The binder covers a patch of adenylyl-sulfate kinase from Brachybacterium where helices and loops meet, mixing aromatic and aliphatic side chains with charged ones. It is a 94-residue minibinder that meets this surface with its third and fourth helices and its C-terminal tail.

Target sequence: MTPPPARTPLVVIAGPLAAGKSAVSRRLADSLRAEGHQLALVELDQIADMARPTLPDWADAHRIFAAVTAQWLEAGLDLVIAESVSDRAEHDRMLRSVPAGTPALTVDLTCEVETALGRAQADSTRGLSRDEGFLRRAHARWAEELPQIPADLLLDSGTTSIDESAQQIRTLVEGRLGR

Starting design: GESPVDKASRLAREALERLRNNASGVPVPPEIIKTAEDALPFLEKGPEASPPMTPLQAQAALKRVGEAGPDNPDAQAFVDAATDILINKYGSRR

Backbone model:
């Protein structure tokens, strides 16, 4: 007796600027692929980068990001990872955009602002987030939003390594994949 | 209710009005008031605003306002509110 095919699950990575979301999500994707899983990693920054040199309003990037994520959820993959959302409105838009019945998990990845600032200032590829005032304000706003974004897992990237963070997310996902 | 961007815009305009009127009594150079006045139309309206700016140029303007008025509560309130507009409309992932 064969159970019906499971609907492709979604993992949403949430967190503030420079919290390590990209590194963790890429490590998660790499480890799952090494075990033979087919997945898509959808990165908001890659979506926004398509509109170089200037995106007139990041609202377009967020909308397209949600649409691309929804399309990959229909492709018969084992998993889709969406990195990232940064507030409740983006989280809600993502969840409204995906196919009905999609099993969704949210991972909140955060860190102390001082850790994020060190990372941002050491990264010459960053723009607005390299500025101390900008980054501190963004983290203060994240702290206000965090209680309102549902979390299936909360990680602190300043105290949990990239490998350990990816492993904890993998364990959570495997419990929901039914494998 | 009032969206986060609309709230930030309202707070920025209110702070700028107080800054123009020297409501705090803490002086800032007149060119700093103009720097704030030039940045706000871009932050609210985007690239069609006058004078034209990029998000990085607007951020640099906000930094100048904040550094010139460290003890001026209206300058600081303006920077906070205007930075919220940057985050919500132009938020860089890099």
């Amino acid at each position: 007796m064969t159970p019906p095919p499971a609907r492709t699950p979604l993992v949403v990575i949430a967190g503030p600027l420079a919290a390590g979301k990209s590194a963790v999500s890429r490590r998660l994707a790499d480890s799952l692929r090494a075990e033979g899983h087919q997945l898509a990693l959808v990165e908001l920054d890659q979506i926004a980068d398509m509109a170089r040199p200037t995106l007139p309003d990041w609202a377009d990037a967020h909308r397209i990001f949600a649409a691309v994520t929804a399309q990959w959820l229909e492709a018969g993959l084992d998993l889709v990872i969406a990195e990232s959302v940064s507030d409740r409105a983006e989280h809600d838009r993502m969840l409204r955009s995906v196919p009905a019945g999609t099993p969704a998990l949210t991972v909140d990845l955060t860190c102390e602002v001082e850790t994020a600032l060190g990372r941002a200032q050491a990264d010459s590829t960053r723009g607005l987030s390299r500025d101390e005032g900008f980054l501190r304000r963004a983290h203060a706003r994240w702290a206000e939003e965090l209680p309102q974004i549902p979390a299936d897992l909360l990680l602190d990237s300043g105290t949990t390594s990239i490998d350990e963070s990816a492993q904890q997310i993998r364990t959570l996902v495997e419990g929901r994949l039914g494998r | 209710g009032e969206s986060p961007v609309d709230k930030a815009s309202r707070l920025a305009r209110e702070a700028l009005e107080r800054l123009r009127n020297n409501a705090s009594g803490v002086p800032v150079p007149p060119e700093i008031i103009k720097t704030a006045e030039d940045a706000l139309p871009f932050l609210e309206k985007g690239p069609e605003a006058s004078p034209p700016m990029t998000p990085l140029q607007a951020q640099a303007a906000l930094k100048r306002v904040g550094e010139a008025g460290p003890d001026n509560p209206d300058a600081q309130a303006f920077v906070d509110a205007a930075t919220d507009i940057l985050i919500n409309k132009y938020g860089s992932r890099r």

All structures and binding outcomes here are computed, and none is measured. Each mutant is compared with the working design, the best so far, and every replacement is in the binder.

## Mutant 1: L56F and I87Q

Leu56, in helix 3, rests against the target's Gly127 and Leu128, while Ile87, in helix 4, lies on the target's Phe134, Arg137 and Ala138. The mutant ranks far lower and is dropped. No reliable pose emerges. Phenylalanine may crowd the target loop, or polar glutamine may suit the greasy patch poorly.

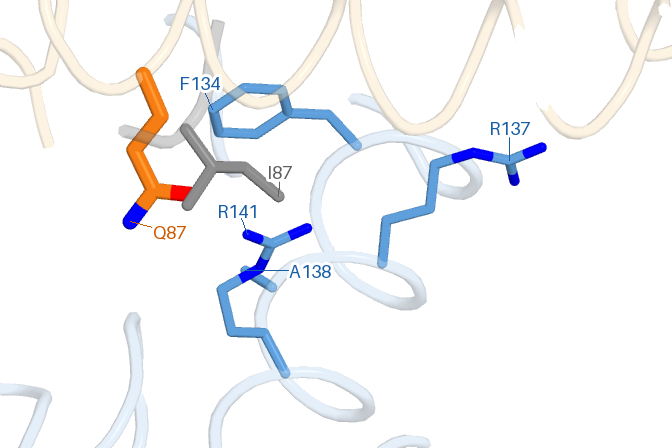
I87Q beside the target's Phe134, Arg137, Ala138 and Arg141, with the old side chain gray, the new one orange and target residues blue. Only one of the repeated predictions is pictured each time, with dashes for its possible hydrogen bonds; the text goes by what most predictions agree on, which may be fewer bonds.

## Mutant 2: N88Q and Y90L

In helix 4, Asn88 hydrogen-bonds to the target's Arg141, and Tyr90 grazes the target's Pro56, Trp58 and Leu128. The rank is essentially unchanged, so the working design stays. Gln88 leans on Arg141 and Leu90's backbone bonds to Trp58, but the binder's Asp84 loses its salt bridge to Arg141. Gains and losses may cancel.

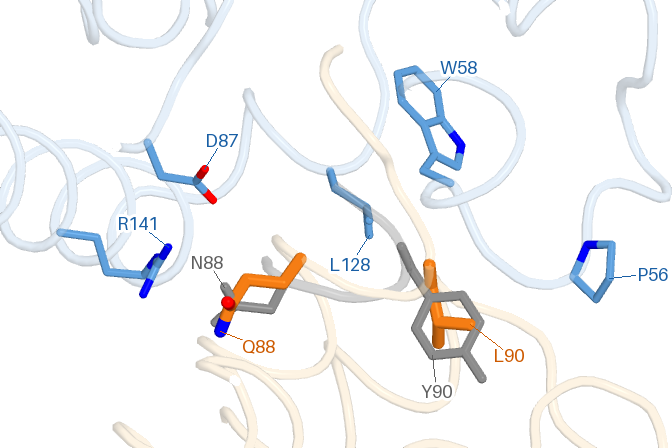
Y90L and N88Q with the target's Pro56, Trp58, Leu128 and Arg141.

## Mutant 3: L86I and S92M

Leu86, in helix 4, contacts the target's Phe134, and Ser92, in the tail, touches the target's Leu128. This pair is computed to be strongly unfavorable and is discarded. Its placement on the target is uncertain. Isoleucine's branch near the backbone could disturb helix packing, or methionine could be a poor substitute for small, polar serine.

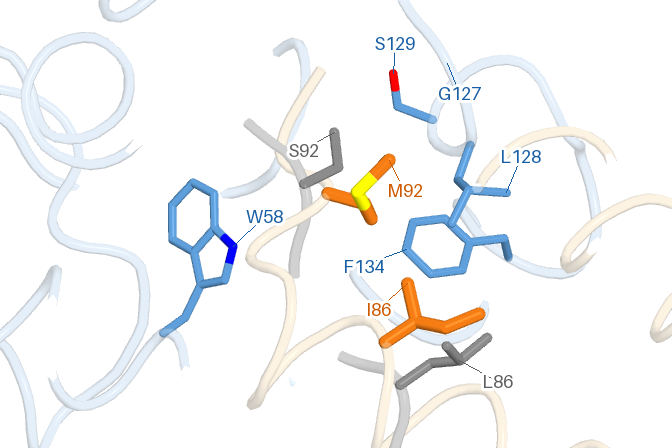
S92M and L86I near the target's Trp58, Leu128 and Phe134.

## Mutant 4: K63Y, K89Y and R93T

Lys63, in helix 3, brushes the target's Asp131, and Lys89, in helix 4, bonds backbone to backbone with the target's Trp58. Arg93, in the tail, lies against the target's Leu44, Asp45 and Trp58, hydrogen-bonds to His62 and pairs with Glu90. The mutant is far inferior by the score and is set aside. It has no dependable pose. Threonine is probably too short to fill arginine's place, though either tyrosine could contribute.

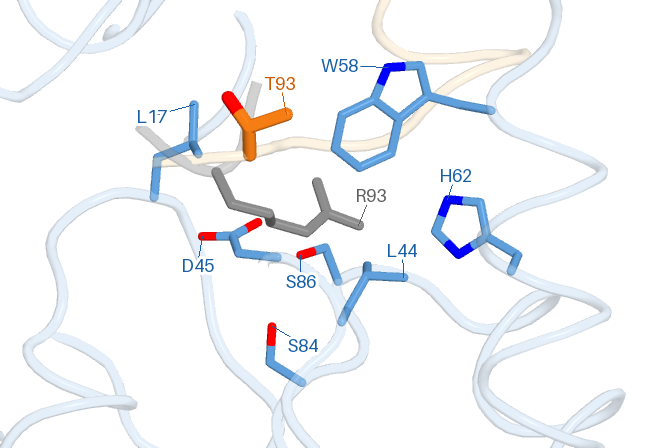
R93T among the target's Leu44, Asp45, Trp58 and His62.

## Mutant 5: I87M and R93H

Ile87 covers the target's Phe134, Arg137 and Ala138, while Arg93 reaches the target's Trp58, His62 and Glu90. Predicted binding is about the same, and neither replacement is kept. Met87 touches the same residues as isoleucine. His93 lacks the Glu90 salt bridge but retains Leu44, Trp58 and the His62 hydrogen bond, and its backbone bonds to the target's Lys21, Asp45 and Ser84. Preserving much of the packing may be enough.

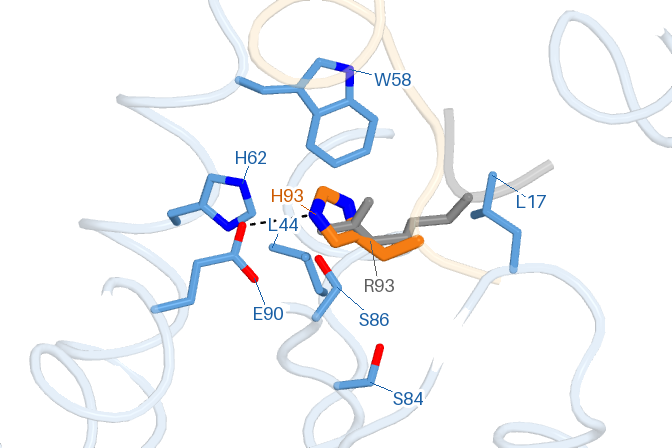
R93H with the target's Leu44, Trp58, His62 and Glu90.

## Mutant 6: D84V and I87H

Asp84 forms salt bridges with the target's Arg137 and Arg141, a helical turn from where Ile87 meets the target's Phe134. Binding is predicted to be much weaker, and the mutant is dropped. No convincing complex is found. Valine cannot pair with arginine, and histidine, like glutamine earlier, brings polarity to a site that seems to prefer hydrophobic chains.

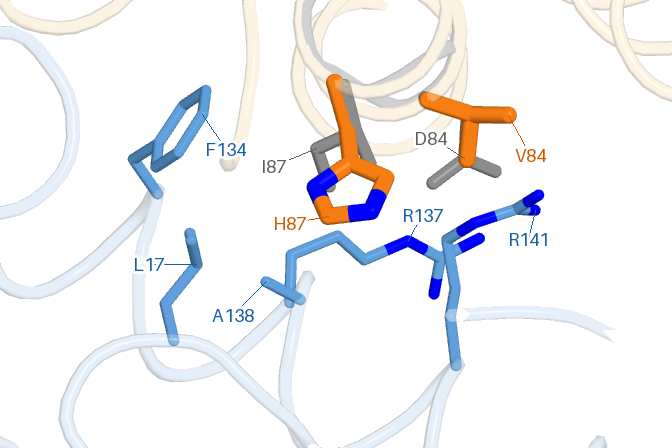
I87H and D84V, overlaid on the working design's pose, by the target's Phe134, Arg137 and Arg141.

## Mutant 7: Y90M

Tyr90 only skims the target's Pro56, Trp58 and Leu128. The mutant ranks level with the working design, which stays. Met90 settles against Trp58 and Leu128; the binder's Arg94 gains a bond to the target's Thr125 backbone, while Arg93 leaves the target's Leu44. Together with the leucine result, this suggests that position 90 accepts various hydrophobic side chains.

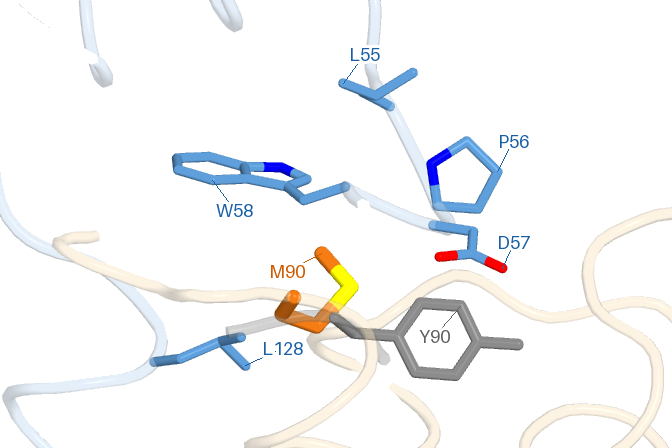
Y90M beside the target's Pro56, Trp58 and Leu128.

## Mutant 8: D80L and N88E

Along helix 4, Asp80 hardly reaches the target's Arg137, and Asn88 hydrogen-bonds to the target's Arg141. The mutant is superior by the score and becomes the working design. Leu80 lies against Arg137, probably using its hydrocarbon stem. Glu88 forms a salt bridge with Arg141, despite the target's like-charged Asp87 nearby. The similarly sized glutamine brought no gain in mutant 2, which hints that charge helps, but Leu80 may share the credit.

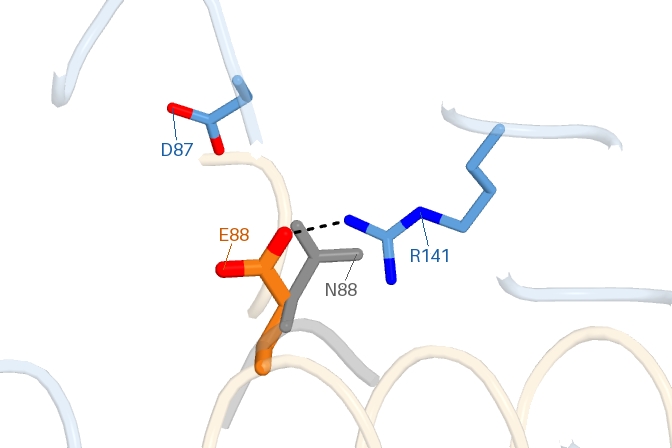
N88E with the target's Asp87 and Arg141.

## Mutant 9: K63F, S92A and R93K

Lys63 is at the fringe of the target's Asp131. In the working design, Ser92 now touches the target's Trp58, and Arg93 rests on the target's Asp45, bonding to it through the backbone. The mutant ranks far lower and goes no further. Its binding mode is unresolved. An aromatic at 63, the missing serine hydroxyl or the loss of arginine's flat head could each be responsible.

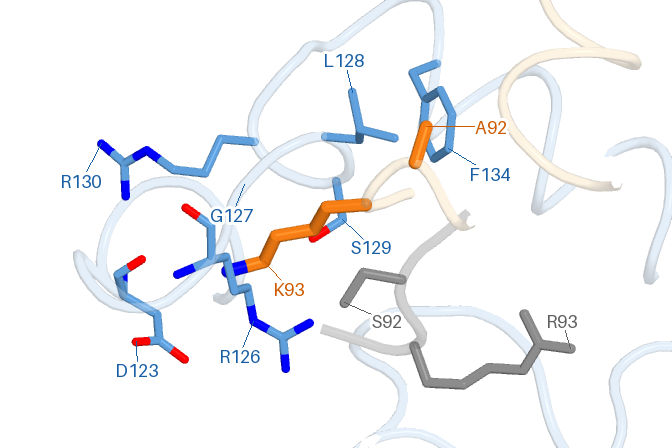
R93K and S92A, overlaid on the working design's pose, near the target's Arg126, Leu128 and Phe134.

## Mutant 10: A8S, P41N and G91A

Ala8 and Pro41, in helices 1 and 2, have no lasting target contact. Gly91, starting the tail, lightly touches the target's Trp58, Leu128 and Phe134. The combination is computed to be favorable, and all three are carried forward. Ser8 and Asn41 stay off the interface, while Ala91 meets Phe134 and bonds through its backbone to Trp58. Ser92 gains a hydrogen bond to the target's Asp45, and the backbones of Arg93 and Arg94 bond to the target's Lys21 and Ala18, respectively. Alanine may steady the tail, although its effect is not isolated.

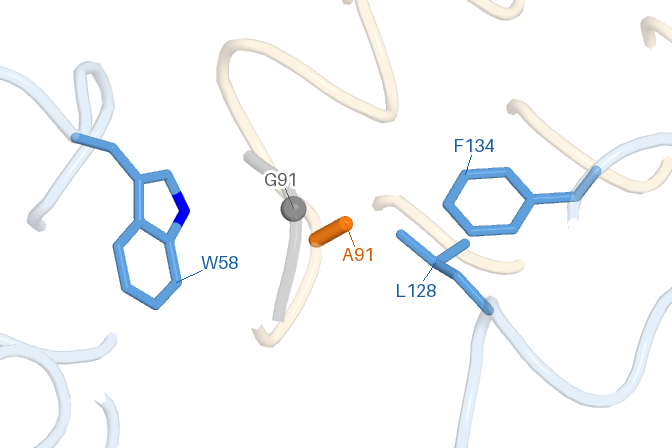
G91A with the target's Trp58, Leu128 and Phe134.

## Mutant 11: Y90L, R93K and R94L

Tyr90 grazes the target's Trp58 and Leu128. Arg93 lies on the target's Leu44 and Trp58, with backbone bonds to Lys21 and Asp45. Arg94 pairs with the target's Asp123, hydrogen-bonds to Thr125 and makes backbone bonds to Ala18, Asp45 and Arg126. The mutant is predicted to bind much more weakly and is discarded. Leu90 sits against Pro56, Trp58 and Leu128, but Lys93 keeps only Trp58, and Leu94 scarcely reaches Asp45 and Arg126. Since Leu90 was tolerated before, the tail's lost polar network is the likelier cause.

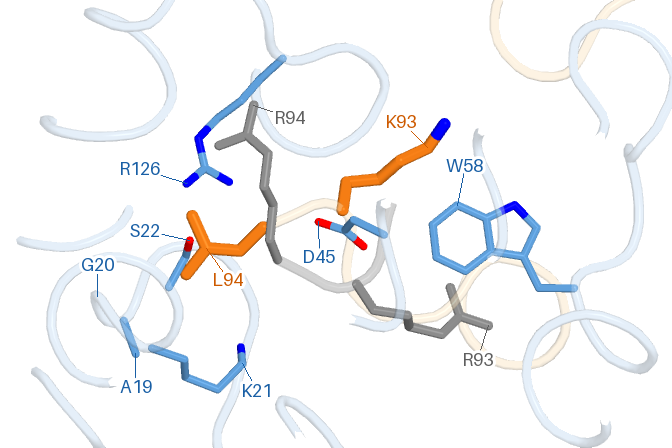
R94L and R93K near the target's Lys21, Asp45, Trp58 and Arg126.

## Mutant 12: S92V

Ser92 hydrogen-bonds to the target's Asp45. This single replacement is computed to be strongly unfavorable, so serine stays. Val92 touches the target's Trp58 instead, Ala91 leaves Phe134, and the tail loses its backbone bonds to the target's Lys21 and Ala18. A small polar residue seems to help position the tail, consistent with the poor showing of mutants carrying methionine or alanine here.

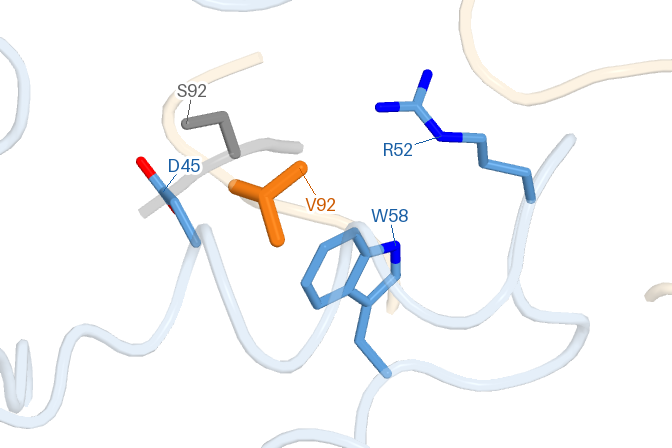
S92V beside the target's Asp45, Arg52 and Trp58.

## Mutant 13: E48R, Q59Y and K89R

Glu48, in a loop, has no persistent target contact. Gln59, in helix 3, touches the target's Leu128 and Asp131 and bonds to the Leu128 backbone. Lys89's backbone bonds to the target's Trp58. The mutant is inferior by the score and is not kept. Arg48 stays clear, and Arg89 retains the Trp58 bond. Tyr59 trades the Leu128 bond for bonds to Asp131 and the target's Phe134 backbone, while the binder's Pro55 loses Leu128 and Arg94 loses the target's Arg126. The bulky ring may shift the binder against this loop.

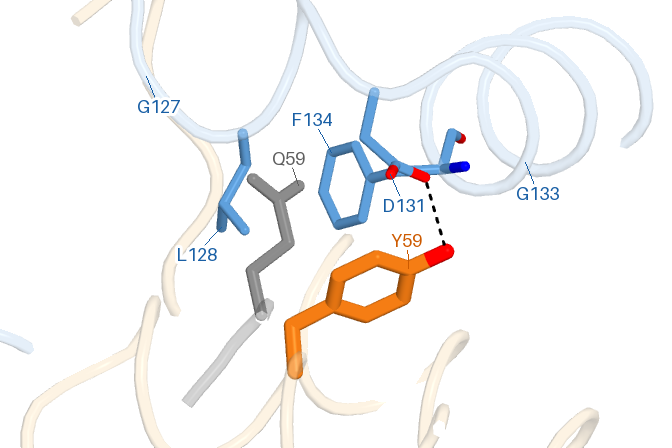
Q59Y with the target's Leu128, Asp131 and Phe134.

## Mutant 14: Q59R and K89R

Gln59 and Lys89 bond to the target's Leu128 and Trp58, respectively. The rank barely moves, and the working design stands. Arg59 exchanges the Leu128 bond for a salt bridge with the target's Asp131, and Arg89 adds one with the target's Asp57. The contacts do not explain why these bring no gain. Arg89 is tolerated here, which points to Tyr59 or Arg48 in the previous mutant.

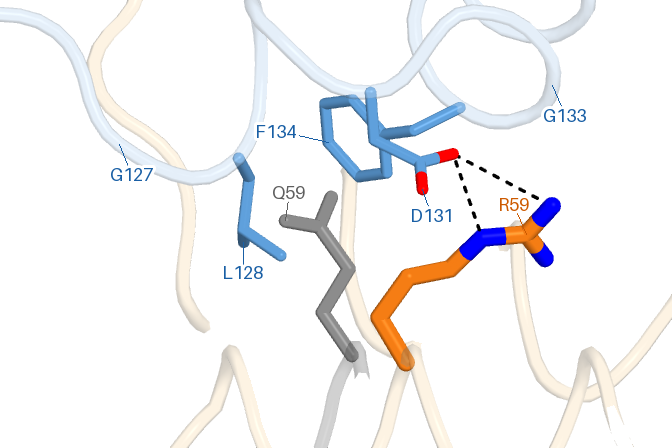
Q59R with the target's Leu128, Asp131 and Phe134.

## Mutant 15: P4K

Pro4, in helix 1, makes no regular contact with the target. The mutant is predicted to bind more tightly and becomes the working design. Lys4 forms salt bridges with the target's Asp87 and Glu145. Its long, positive side chain probably gains more from these acids than it loses by approaching the target's Arg141.

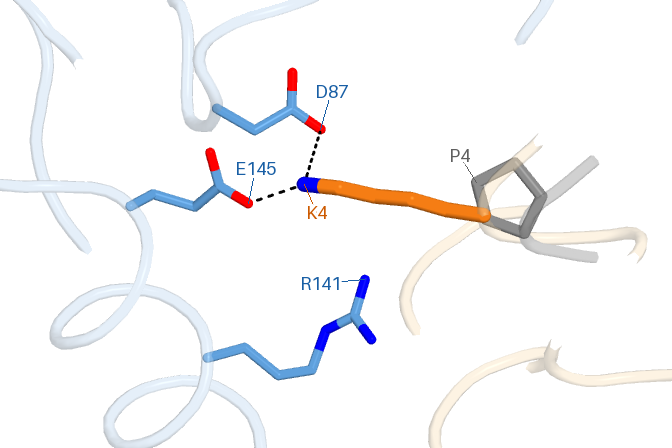
P4K with the target's Asp87, Arg141 and Glu145.

## What this target wants

Mutant 15 is the overall best, carrying P4K, A8S, P41N, D80L, N88E and G91A. It ranks far higher than the start, with a confidently predicted interface.

Final design: GESKVDKSSRLAREALERLRNNASGVPVPPEIIKTAEDALNFLEKGPEASPPMTPLQAQAALKRVGEAGPDNPDAQAFVLAATDILIEKYASRR

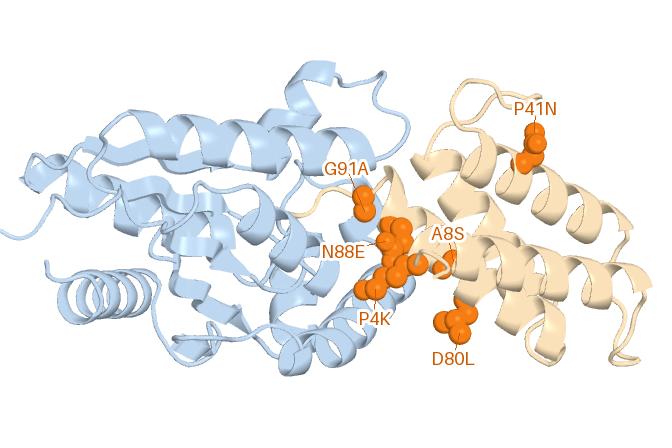
The final complex, with the target pale blue, the binder pale orange and side chains that differ from the start as orange spheres.

The predictions favor a helix 4 that presents hydrophobic Leu86 and Ile87 to the target's Phe134, with Leu80 against the target's Arg137 and acids at 84 and 88 facing Arg137 and Arg141. Lysine at binder position 4 complements the neighboring acids, and Leu56 and Gln59 hold the target's Leu128 loop.

In the tail, they favor alanine at 91, serine at 92 for the target's Asp45, arginine or perhaps histidine at 93 for the target's Trp58 and His62, and arginine at 94 for the target's Asp123. Positions 89 and 90 allow some variation.

The clearest thing to avoid is valine in place of Ser92. Polar residues at 87, aromatics at 56, 59 or 63, lysine or threonine at 93, and hydrophobic residues at 84 or 94 also look unfavorable, though each appears only alongside other replacements.